User: This site mixes oily side chains with glutamates, lysine and arginine, mostly on helices, so a binder has to cover nonpolar surface while accommodating charge. The target is an ArsR/SmtB family transcription factor from the Rhizobium/Agrobacterium group, and the binder is a nanobody.

Target: MRLDGQTISNAATLLSAMENPKRLVILQILLEGEMPVGQLSQKVGLSQSALSQHLSKLRSAKLVQTRRDAQTIYYFSHSEAVRRLLATLEEIFVERPAVRLSNSVQ

Starting binder: QLQLVESGGGLVQAGGSMRLSCAASGSIGDDSMGWHRQAPGKQRELVAAIGLIRTDYDDSVKGRFTISRDNTKNTVYLQMNSLKVEDTAVYYCARLSFADYRPLYWGQGTQVTVSS

Model: The structures and binding effects discussed here are computed, not measured. Each variant carries substitutions in the binder and is compared with the working design, the best so far. Numbering is sequential along each chain, with no antibody scheme.

User: Is L52D+F98Y worth it? In the CDR2 loop, L52 touches target Q28 and I29, and its backbone hydrogen-bonds to E32 and K43. In CDR3, F98 touches target Q28, L31 and L86, with a backbone bond to E90.

Model: Probably not; binding is predicted to fall sharply. No reliable pose emerges. A carboxylate beside target I29 may be costly, but either substitution could be responsible.

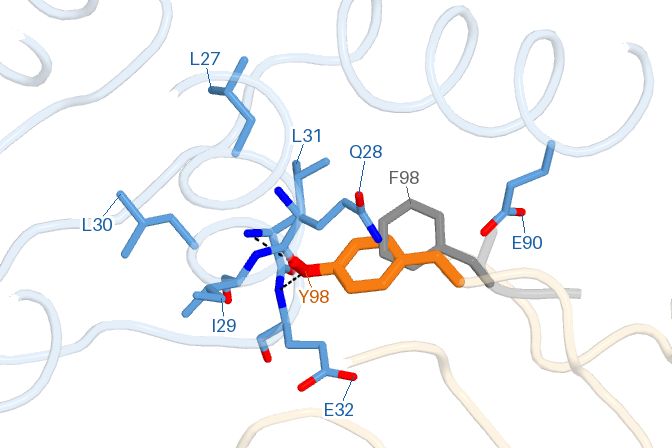
F98Y near target Q28, L31 and E90, with the old side chain gray, the new one orange and target residues blue. These views use one predicted model apiece and draw its polar contacts as dashes; the description keeps to bonds found in a majority of the models.

User: Is binding impaired by F98Y+Y105R? Besides that phenylalanine, this changes CDR3's Y105, which rests against target R96 and P97.

Model: Yes, it is predicted to be impaired. The placement is uncertain, though the new arginine might be repelled by target R96.

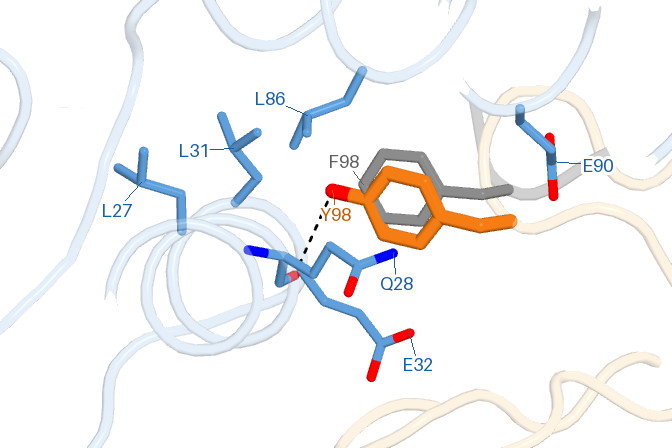
F98Y beside target Q28, L31, L86 and E90.

User: Does S97D+F98D make a better binder? S97 and the F98 backbone both hydrogen-bond to target E90.

Model: No, a far worse one in the predictions, without a dependable pose. Two more carboxylates near target E90 probably bring repulsion, and the aromatic ring is lost too.

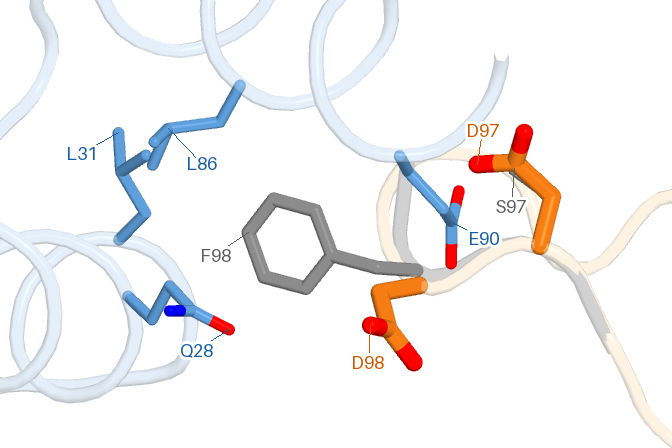
S97D+F98D laid onto the earlier design's pose, near target Q28, L31, L86 and E90.

User: What would you anticipate from L52V+R54K? L52 lies against target Q28 and I29, while R54 hydrogen-bonds with target E32.

Model: An improvement in predicted binding, making this the working design. V52 keeps target I29, K54 leans on target E32, and both backbones bond to E32. Elsewhere, binder D30 and R102 gain salt bridges to target K43 and E95 respectively, and L104 meets target E90, while I53 loses target I29 and Y105 loses target P97. The smaller valine may let the loops settle better, though its effect is not isolated.

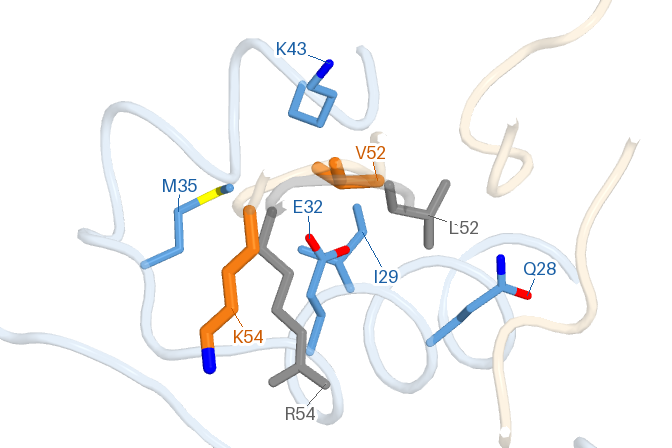
L52V+R54K beside target Q28, I29, E32 and K43.

User: Predict the effect of V52L+I53V on complex formation. V52 touches target I29, and I53 covers target E32, G33 and M35.

Model: It is predicted to be strongly disfavoured. The binder shifts: L52 reaches target Q28 again, and V53 touches target I29 and E32 but misses G33 and M35. Extra bulk at 52 and shorter reach at 53 may both spoil the fit.

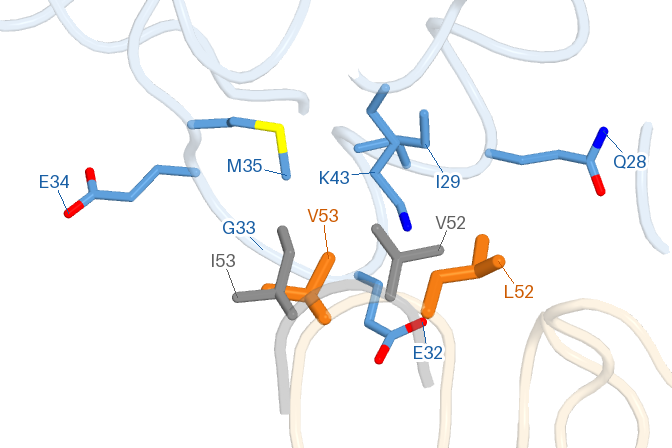
V52L+I53V near target Q28, I29, E32, G33 and M35.

User: I'm thinking about I53G+P103A. I53 sits on target E32, G33 and M35, while P103 in CDR3 has no lasting target contact. Worth it?

Model: Probably not; a large loss of binding is predicted, with no settled pose. Glycine removes the packing side chain, and both substitutions could loosen their loops.

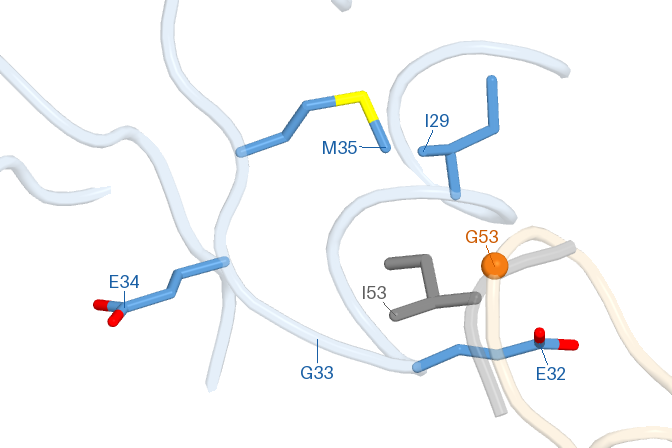
I53G beside target I29, E32, G33 and M35.

User: Does K54Q+L96D impair binding? K54 contacts target E32, and L96 in CDR3 only grazes target E90.

Model: Yes, severely, according to the prediction. No clear arrangement emerges, but removing a positive charge and adding a negative one plausibly suits these glutamates poorly.

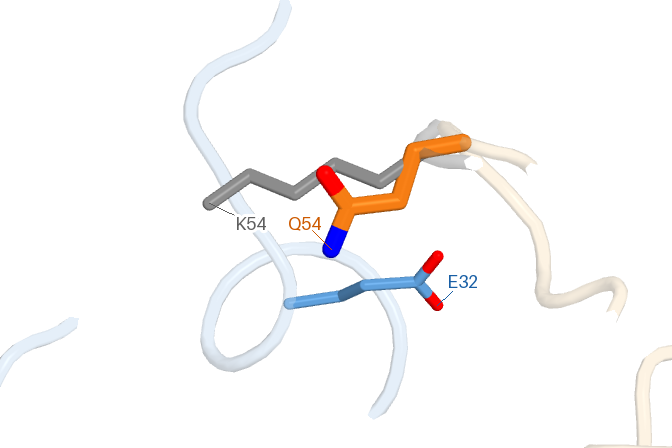
K54Q next to target E32.

User: Is the binder better with R95N+F98Y? R95 lies against target V94, and F98 now touches target L86, A87 and E90.

Model: No, it is predicted to be much worse, and its position is unresolved. Asparagine lacks the long carbon stretch that arginine can lay against valine. Every variant with F98Y so far declines, which casts suspicion on the added hydroxyl without isolating it.

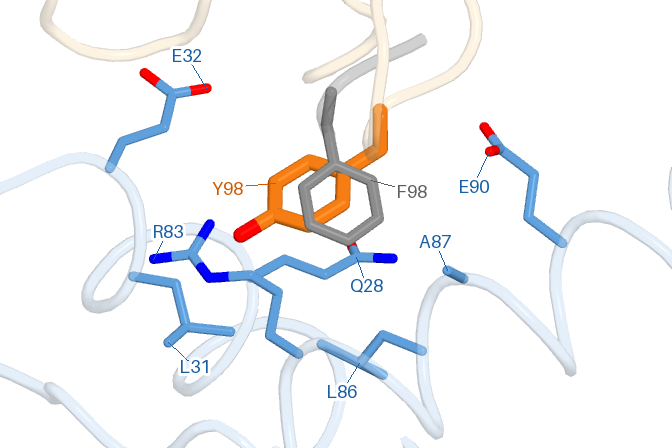
F98Y among target Q28, L86, A87 and E90.

User: What would you expect from D30T+V52L? D30 in CDR1 forms a salt bridge with target K43, and V52 touches target I29.

Model: A steep decline in computed binding, with no trustworthy pose. Threonine cannot keep the salt bridge, and leucine may undo the seating that valine allows.

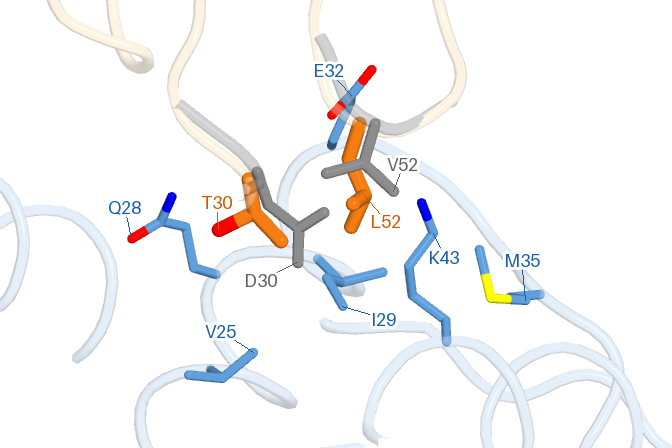
D30T+V52L overlaid on the earlier design's pose, near target Q28, I29 and K43.

User: How does A99N+L104I affect complex formation? In CDR3, A99 just brushes target A87, and L104 contacts target E90 and E95.

Model: It is predicted to be favoured, and both substitutions enter the working design. N99 rests against target R83 and A87, while I104 keeps the old contacts and adds target V94. Broader coverage of this helix is a likely reason.

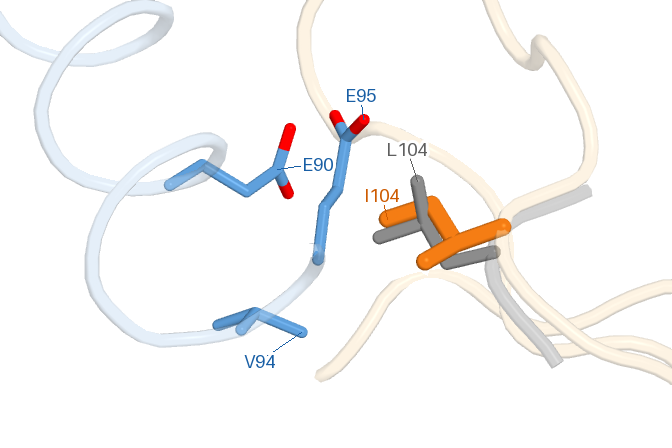
L104I beside target E90, V94 and E95.

User: Is I53S+S97G worth trying? I53 touches target I29, E32, G33 and M35, and S97 hydrogen-bonds to target E90.

Model: Probably not; predicted binding drops sharply. The pose is uncertain, but serine presumably covers the nonpolar patch poorly, and glycine has no hydroxyl to offer target E90.

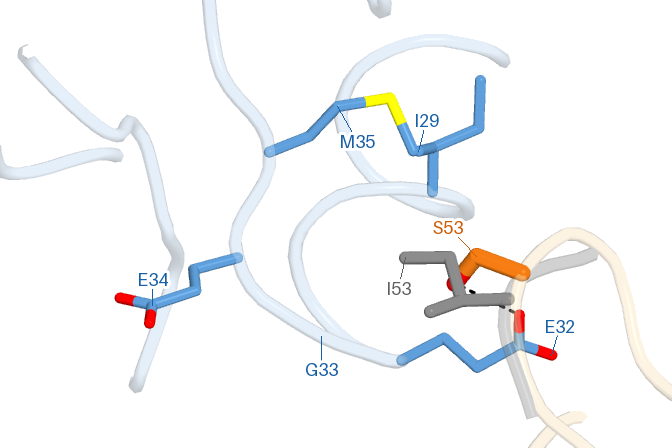
I53S near target I29, E32, G33 and M35.

User: Is binding impaired by D30Y+I104L? D30 pairs with target K43, and I104 touches target E90, V94 and E95.

Model: Not at all; it is predicted to be enhanced, and this becomes the working design. Y30 covers target V25, I29 and V44 and hydrogen-bonds to the K43 backbone, while its own backbone bonds to target Q28. L104 keeps the same partners as isoleucine, so trading a salt bridge for aromatic packing may explain the gain, although the substitutions are not separated.

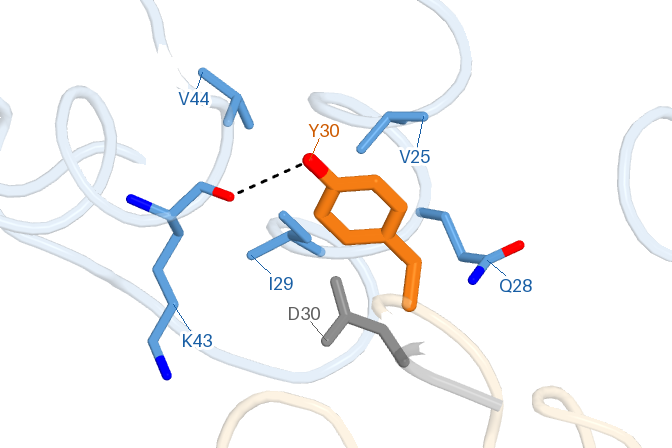
D30Y among target V25, Q28, I29, K43 and V44.

User: Does V52L+S97Y improve the binder? V52 now touches target I29 and K43, and S97 bonds to target E90.

Model: No, it is modelled as far worse. L52 reaches target Q28, and Y97 touches target E90 and E91 and bonds to R96. However, the pose moves, and binder Y30 loses target I29, V44 and the K43 backbone bond. The larger side chains seem to gain local contacts at the expense of the overall fit.

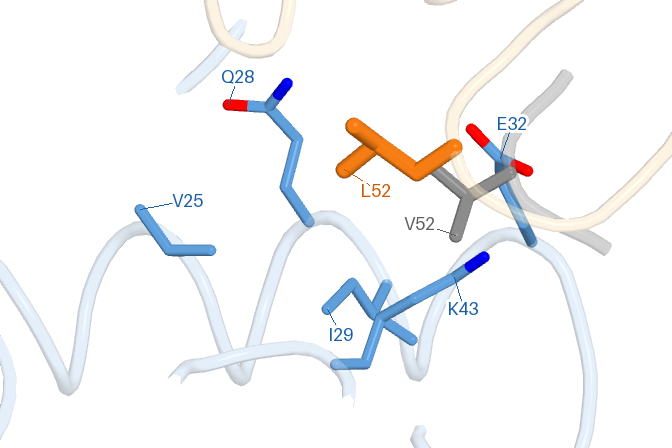
V52L beside target Q28, I29, E32 and K43.

User: What do you anticipate for V52I+F98I? V52 meets target I29 and K43, while F98 lies against target Q28, L86, A87 and E90.

Model: A large decline in predicted binding, without a credible pose. Both positions stay hydrophobic, so size and shape probably matter at one or both.

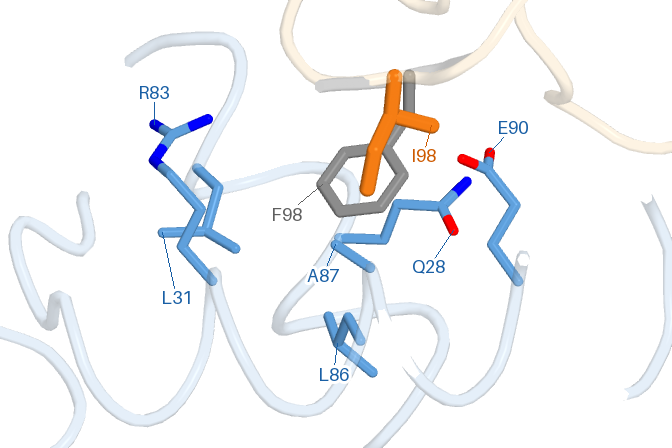
F98I placed on the earlier design's pose, near target Q28, L86, A87 and E90.

User: Predict complex formation with Y30T+V52L. Y30 covers target V25, I29 and V44, and V52 shares I29.

Model: It is predicted to be heavily disfavoured, with no well-defined placement. Threonine probably cannot span the ring's patch, and leucine may again fit poorly.

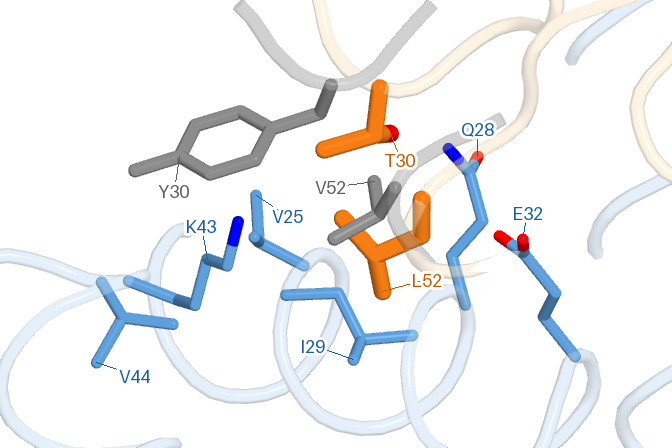
Y30T+V52L laid onto the earlier design's pose, near target V25, I29, K43 and V44.

User: Would R95T+F98G be worthwhile? R95 contacts target V94, and F98 spans target Q28, L86, A87 and E90.

Model: Probably not; much weaker binding is expected. No reliable pose shows why, but shortening both side chains likely strips away much of CDR3's packing.

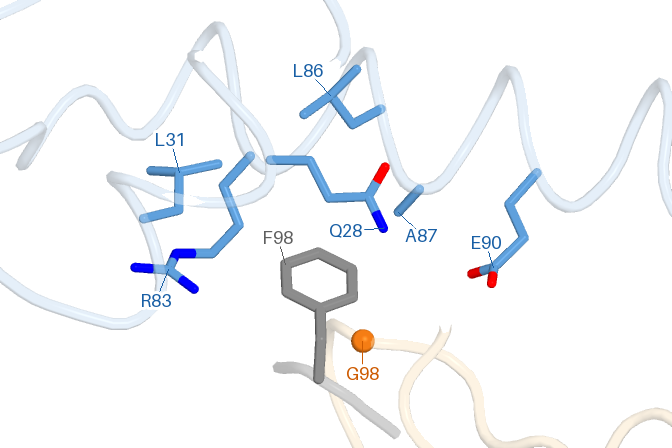
F98G near target Q28, L86, A87 and E90.

User: Does Y30F+V52T impair binding? Y30 covers target V25, I29 and V44 and bonds to the K43 backbone. V52 touches target I29 and K43.

Model: No, it is predicted to be roughly preserved, and the working design stays. F30 touches target V25, I29 and K43, losing V44 and the K43 hydrogen bond, while T52 keeps valine's contacts. This suggests that the ring matters more than its hydroxyl at 30, and that a small branched shape suits 52 even when polar.

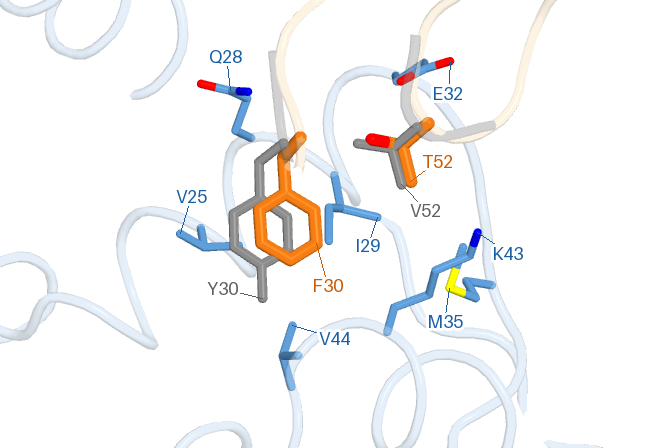
Y30F+V52T beside target V25, I29, E32 and K43.

User: Which design is best overall?

Model: The one carrying D30Y+L52V+R54K+A99N, with position 104 back to leucine. It is predicted to bind far better than the start, and its interface is modelled with confidence.

Final binder: QLQLVESGGGLVQAGGSMRLSCAASGSIGYDSMGWHRQAPGKQRELVAAIGVIKTDYDDSVKGRFTISRDNTKNTVYLQMNSLKVEDTAVYYCARLSFNDYRPLYWGQGTQVTVSS

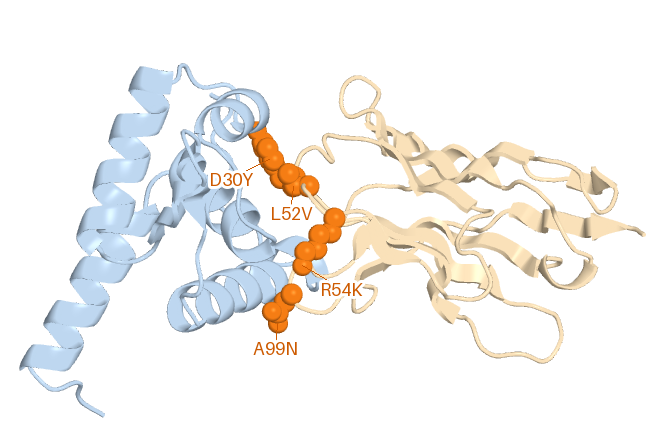
The whole final complex, with the target pale blue, the binder pale orange and side chains that differ from the start as orange spheres.

User: What does this target want from a binder?

Model: The predictions favour closely fitted nonpolar packing edged by polar partners, though paired substitutions make individual roles inferences. Around target I29, they favour an aromatic ring at binder position 30, valine or threonine at 52, and isoleucine at 53 reaching target M35. The backbone of binder positions 52 to 54 holds target E32, with K54 alongside.

On the helix bearing target E90, they favour the binder's F98 for packing and its small S97 for hydrogen bonding. Binder N99 hydrogen-bonds to target R83, binder R95 and L104 cover target V94, and binder R102 pairs with target E95.

They argue against leucine or aspartate at binder position 52, shrinking 53 or 95, replacing F98, adding bulk at 97, and placing acidic side chains near target E90.